Student: The target is the YlxR domain-containing protein from Thermus.

Target sequence: MRHVPLRMCVACRRRRPKGELLRILMTPEGFRLDPTGKLPGRGAYVCPDNPDCWAEKKLRRFAGARAKALSEALWAHLGGKDGQSTHLPAG

Starting binder: MTEKELEEIFKVLQKIFKKNKVSFVQFEFEGENYAIDKKGNVKKIENGMDFAIKHEKAILIQPKEPGMSLKEFLEYLEELIDDYDGIDQ

Predicted starting complex, target first:
């Protein structure tokens, strides 16, 4: 049986197959998103299919003061540009 | 984290120090963030992302949650180290 590598989402803490998660690459310049998962460097992982995992609050334990910037980058990459299709965001 | 738990974790982490040019391995243990060097010196850190960014040759390890047994965590560390794709070189 082939072994499937697991990683834990830094927001919700669930363990999932590595290929199902979005990699966050850390460099001396900061972080960048690594959708291919193939860039060299130090990685952490986050659910790409659960917007609750992109919330600044859920990211703060891992990212500290960078949680806002990380949340914004995740929304920009995963949430799409228009963000709204029908009603006011507050609903 | 107890000294005995730390010794067990460091024992597993020695593989990554042997395989790679890293100065620190960082991990979260039941709500606290730690970094450990190749000599076994451990310190608490504020969060994993800032430490990894500041220390060019650091590796981030997934957290051990309170509901995860130490044995499960150590097995997971072994898998992560064997499958680690973020090492320079």
């Amino acid at each position: 049986m082939r072994h499937v590598p697991l990683r834990m989402c830094v927001a919700c803490r669930r363990r999932r197959p590595k290929g199902e998660l979005l990699r966050i690459l850390m460099t001396p310049e900061g972080f960048r998103l690594d959708p291919t998962g193939k860039l060299p460097g130090r990685g952490a992982y986050v659910c790409p299919d659960n917007p609750d995992c992109w919330a600044e609050k859920k990211l703060r334990r891992f990212a500290g003061a960078r949680a806002k910037a990380l949340s914004e980058a995740l929304w920009a990459h995963l949430g799409g540009k228009d963000g709204q299709s029908t009603h006011l965001p507050a609903g | 984290m107890t000294e005995k738990e730390l010794e067990e974790i460091f024992k597993v982490l020695q593989k990554i120090f042997k395989k790679n040019k890293v100065s620190f391995v960082q991990f979260e243990f039941e709500g606290e963030n730690y970094a450990i060097d190749k000599k076994g010196n451990v310190k608490k850190i504020e969060n994993g992302m800032d430490f990894a960014i500041k220390h060019e040759k650091a590796i981030l390890i997934q957290p051990k949650e309170p509901g995860m047994s130490l044995k499960e965590f150590l097995e997971y560390l072994e898998e992560l180290i064997d499958d680690y794709d973020g090492i320079d070189q």

Tutor: Every structure and binding outcome here is predicted, and none is measured.

Student: Would the binder bind better or worse after E to A at position 56?

Tutor: Worse, the prediction suggests. Binder loop residue E56 rests against target P28, while the mutant has no reliable placement to explain the decline. The start remains the working design.

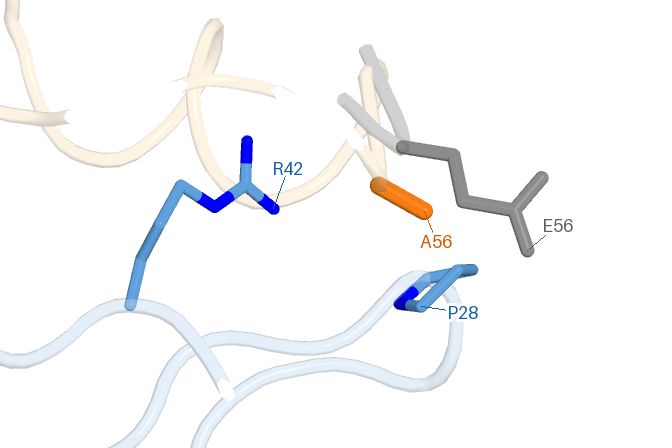
E to A at position 56, with the old side chain gray, the new one orange, and target P28 and R42 blue. In every panel, a dashed line is a polar contact in that particular model; only those that persist from model to model count as bonds in the text.

Student: Does combining G to M at position 48, I to L at 53, E to S at 56 and Q to W at 62 strengthen binding?

Tutor: Yes, stronger binding is predicted. In the binder's second helix, M48 keeps the backbone hydrogen bond to target F62 and adds packing against it. L53 retains target M26, G30 and R66, though positions 53 and 56 both leave P28. Binder W62 reaches beyond target M8 to V10, R13 and F62, while binder L60 loses its F62 packing. More buried nonpolar surface may help, but no substitution earns individual credit. All four enter the working design.

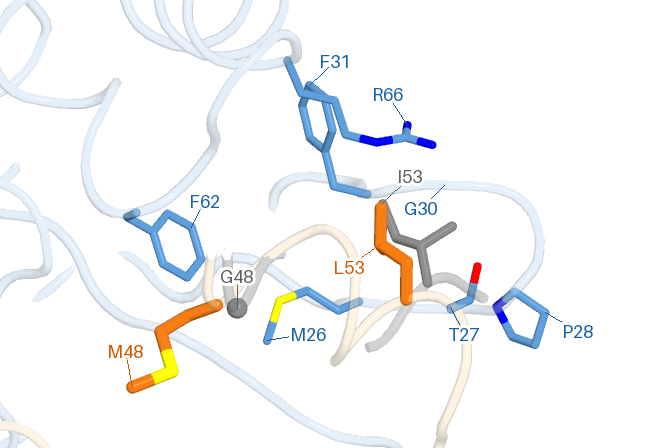
I to L at position 53 and G to M at 48, near target M26, G30, F62 and R66.

Student: Is S to K at position 56, with A to I at 58, I to K at 59 and P to K at 63, an improvement or a regression?

Tutor: A large predicted regression. The old residues lie near target R42 or R13, and the mutant cannot be placed confidently. Added lysines may repel those arginines.

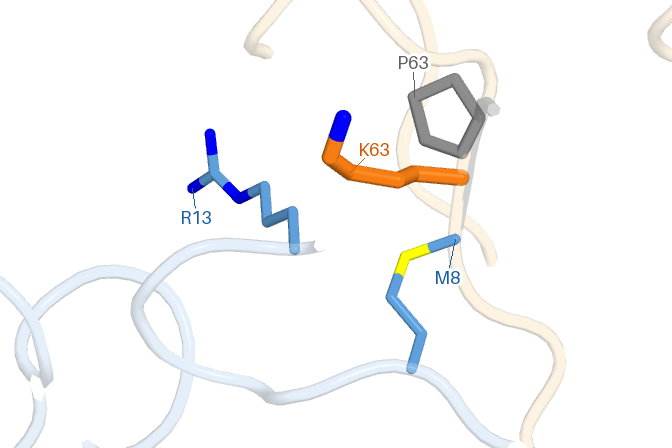
P to K at position 63, near target M8 and R13.

Student: Would binding be better or worse after I to V at position 59?

Tutor: Better, as modelled. Both side chains only graze target R42 from the binder's fourth strand, so local contacts don't explain it. Elsewhere, binder K64 gains packing against target R15. V59 is kept.

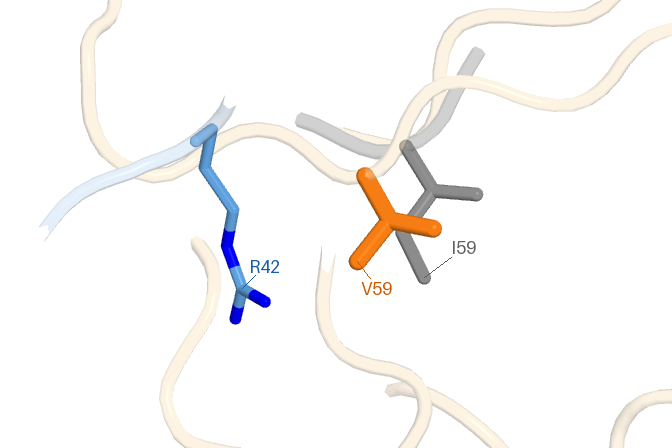
I to V at position 59, near target R42.

Student: Does binding strengthen with G to W at position 31, M to W at 48, L to W at 53 and D to Y at 83?

Tutor: No, predicted binding weakens greatly, with no dependable pose. Binder M48 and L53 already fit against target F62 and M26 respectively, so tryptophans might overcrowd that patch.

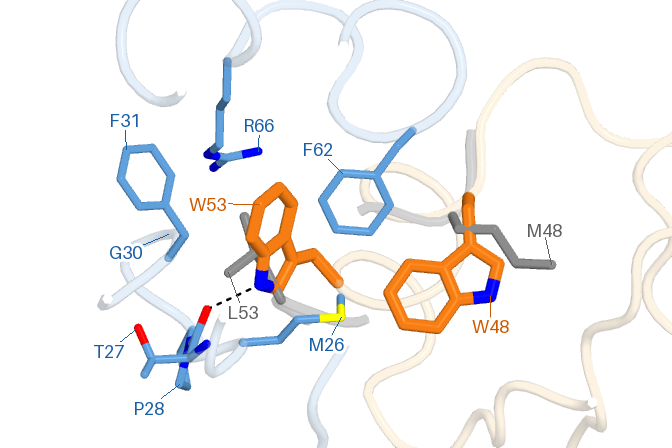
L to W at position 53 and M to W at 48, near target M26, F31 and F62.

Student: Is E to Y at position 28 an improvement or a regression?

Tutor: A large computed regression. E28, in the binder's first strand, forms salt bridges with target R13 and R61. Tyrosine lacks the negative charge, which probably explains why no convincing complex emerges.

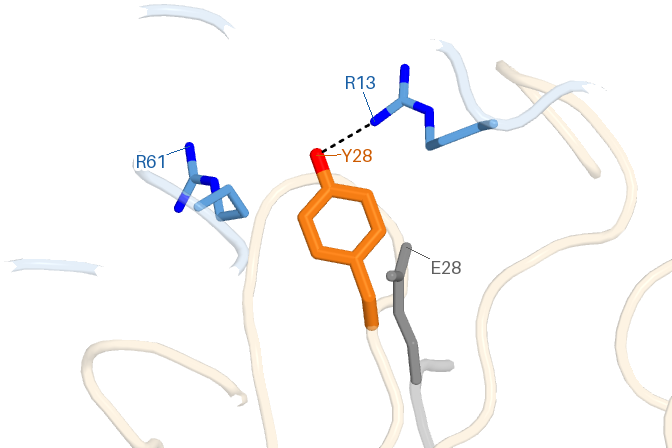
E to Y at position 28, near target R13 and R61.

Student: Would binding be better or worse with V to Y at position 59, Y to R at 76, L to E at 80 and D to E at 88?

Tutor: Worse, by prediction. Binder Y59 packs against target R42, and E88 hydrogen-bonds to target Y45. However, position 76 trades packing against target R15 for a nearby like charge, and binder W62 loses target F62. Such costs may outweigh the gains.

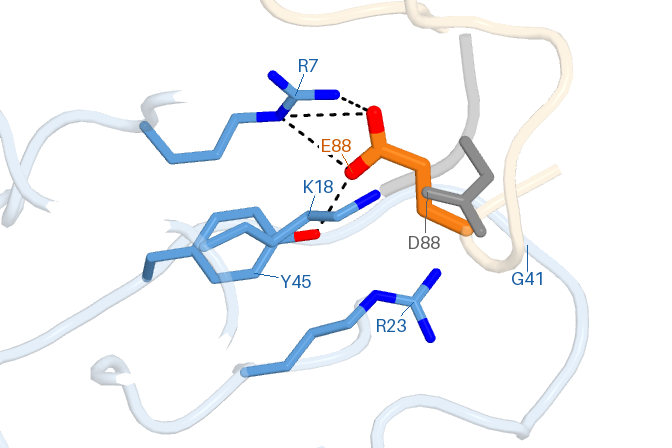
D to E at position 88, near target R7 and Y45, with the old binder overlaid on the new pose.

Student: Do N to Y at position 47 and K to F at 64 bring stronger binding?

Tutor: No, modelled binding weakens. Binder position 47 shifts from target F62 and A63 to A63 and G64, while F64 meets target R15 as the lysine does. Binder W62 also loses target V10, so poorer hydrophobic coverage is a possible cause.

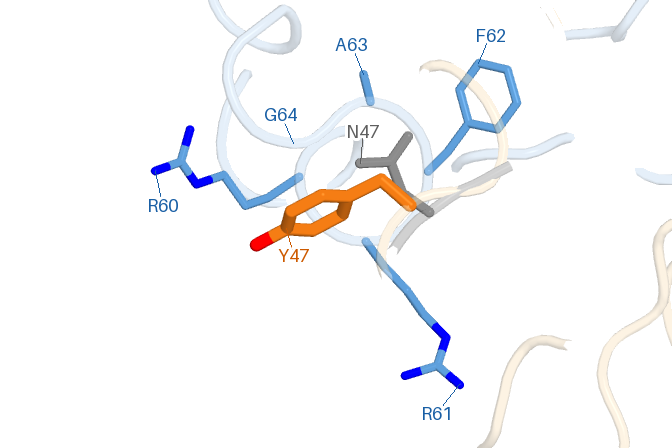
N to Y at position 47, near target F62, A63 and G64.

Student: Is M to F at position 49 an improvement or a regression?

Tutor: A severe predicted regression. Binder M49 nestles among target F31, F62, A63 and R66, with a backbone hydrogen bond to F62. The mutant's placement is uncertain, suggesting that a rigid ring cannot fit where flexible methionine does.

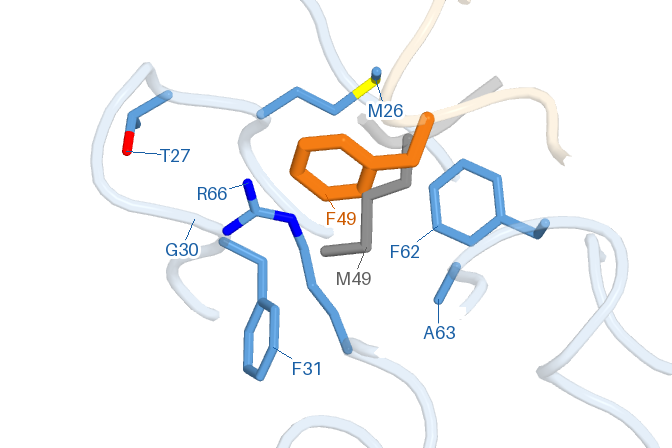
M to F at position 49, near target F31, F62, A63 and R66.

Student: Would the binder do better or worse after E to R at position 28?

Tutor: Far worse, in the prediction. The salt bridges to target R13 and R61 give way to a positive charge beside both. Together with the tyrosine mutant, this argues for an acid here.

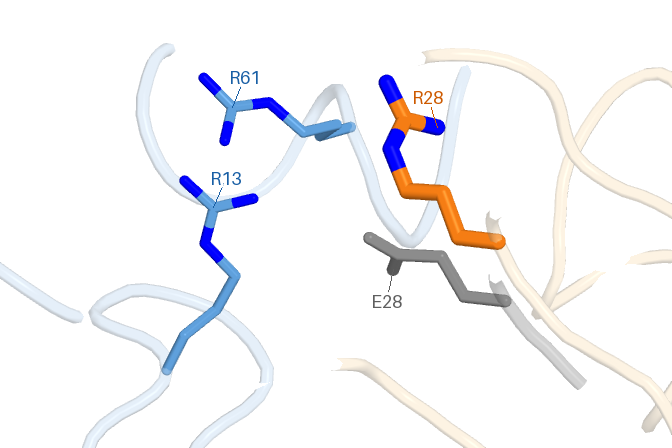
E to R at position 28, near target R13 and R61.

Student: Do K to E at position 57 and L to M at 60 strengthen binding?

Tutor: Yes, computed binding is stronger. Binder L60 only brushes target M26 and F62, whereas M60 settles against M26 and A44. Position 57 still hardly reaches target R42, though an acid may suit that positive neighborhood. Either could contribute, and both join the working design.

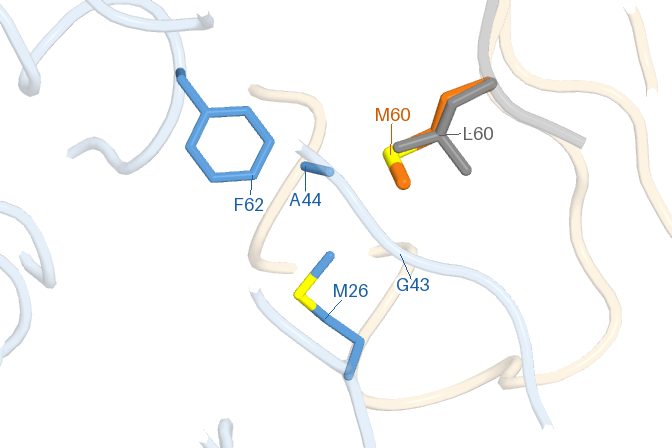
L to M at position 60, near target M26, A44 and F62.

Student: Is K to G at position 15 with G to D at 31 an improvement or a regression?

Tutor: Neither; it is predicted to perform on par. Binder D31 gains a salt bridge to target R61, while binder position 15 makes no lasting contact either way. The working design stays.

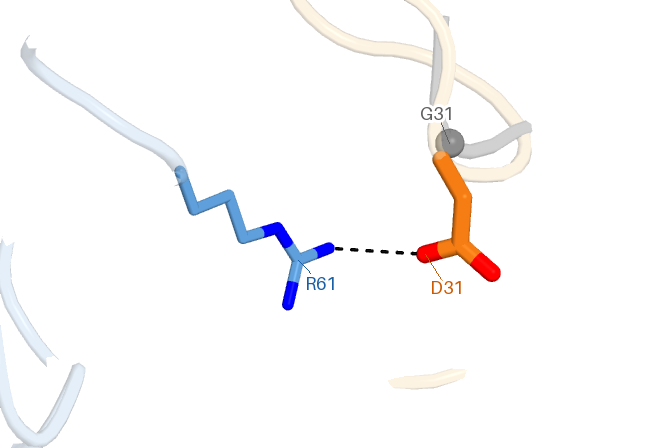
G to D at position 31, near target R61.

Student: Would binding be better or worse with G to D at position 31 and A to G at 52?

Tutor: Neither, it is expected to be similar. The same bridge appears, while binder G52 largely gives up alanine's packing against target M26. Perhaps the bridge adds little because binder E28 already pairs with target R61. Neither substitution is kept.

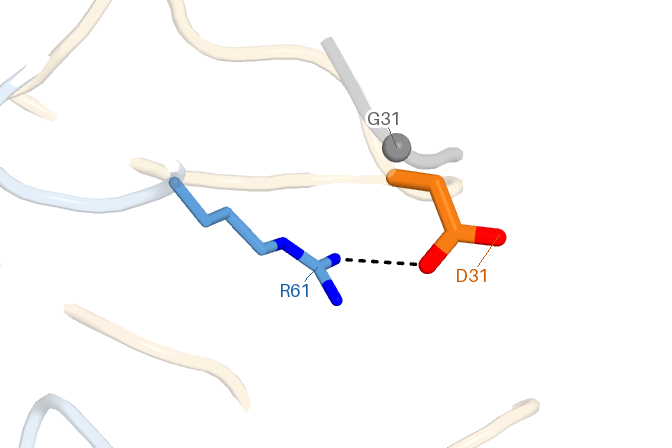
G to D at position 31, beside target R61.

Student: Does binding strengthen with K to F at position 21, A to P at 58, K to E at 64 and I to L at 87?

Tutor: No, predicted binding weakens sharply. Binder E64 gains a salt bridge to target R15 and P58 packs against target R42, while binder L53 loses target F31 and Q89 loses R42. These contacts don't explain so large a drop.

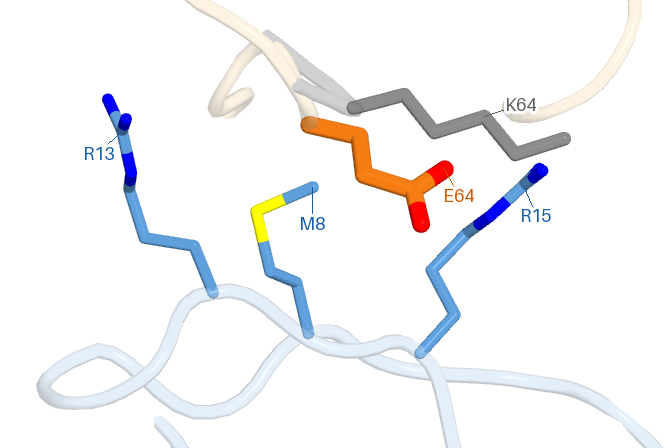
K to E at position 64, near target M8, R13 and R15, with the old binder overlaid on the new pose.

Student: Is K to R at position 21, with V to R at 59, M to F at 60 and Q to N at 89, an improvement or a regression?

Tutor: A modelled regression. Binder N89 makes backbone hydrogen bonds with target R23 and Y45, but positions 59 and 89 stop packing against target R42. Binder F60 exchanges target A44 for R42 and F62, and L53 loses target F31. The new contacts apparently fail to compensate.

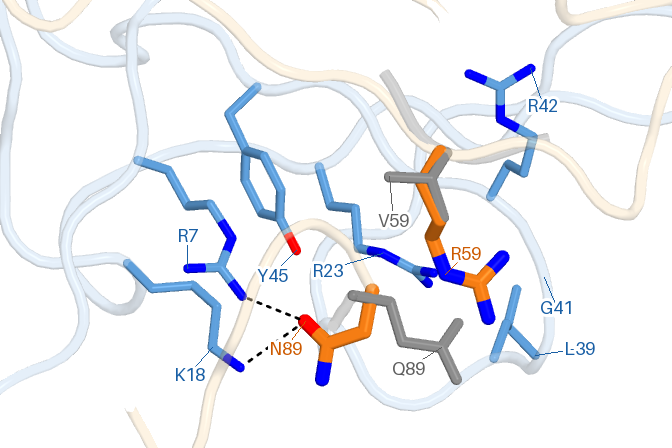
Q to N at position 89 and V to R at 59, near target R23, R42 and Y45.

Student: Would binding be better or worse after M to P at position 49, W to Y at 62, D to F at 85 and Q to E at 89?

Tutor: Far worse by prediction, with no trustworthy pose. Proline may distort the helix where binder M49 meets target F62. The mutant also replaces binder W62, which covers target M8, V10 and F62, and D85, which contacts target P5 and R7, so the cause cannot be isolated.

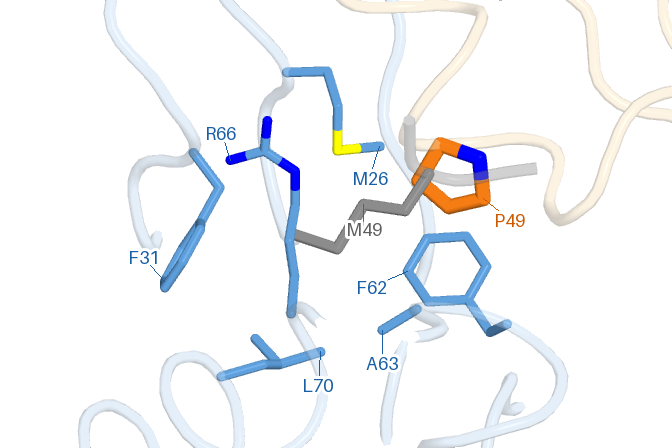
M to P at position 49, near target F31, F62 and L70, with the mutant overlaid on the earlier design's pose.

Student: Which design is best overall?

Tutor: The one carrying M48, L53, S56, E57, V59, M60 and W62. It is predicted to bind far better than the start, with a confidently modelled interface.

Its sequence: MTEKELEEIFKVLQKIFKKNKVSFVQFEFEGENYAIDKKGNVKKIENMMDFALKHSEAVMIWPKEPGMSLKEFLEYLEELIDDYDGIDQ

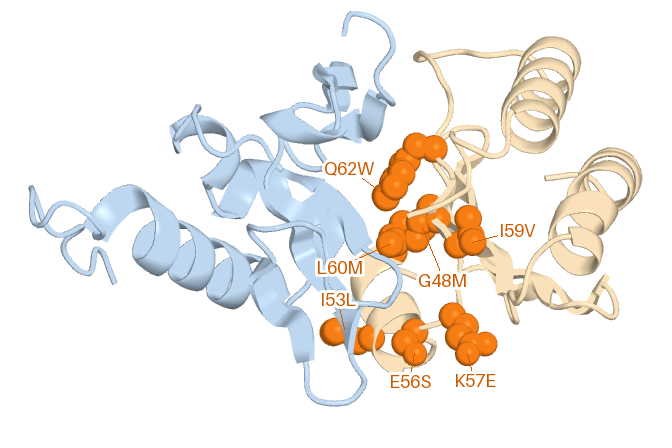
The final complex, with the target pale blue, the binder pale orange and side chains that differ from the start as orange spheres.

Student: What does this target want from a binder?

Tutor: The predictions favor fitted nonpolar side chains: binder M48, M49, L53 and M60 across the target's M26, F31 and F62 patch, and W62 over target M8, V10 and F62. Of these, only position 49 is tested alone, and it prefers methionine to phenylalanine.

They also favor an acid at binder position 28, facing target R13 and R61, and valine over isoleucine at 59. Binder D50, Y76 and D85 add polar contacts to target R66, R15 and R7 respectively.

They disfavor mutants with tryptophans or proline in the contact helix, or with new positive charges beside the target's arginines. An extra salt bridge or hydrogen bond does not guarantee better predicted binding.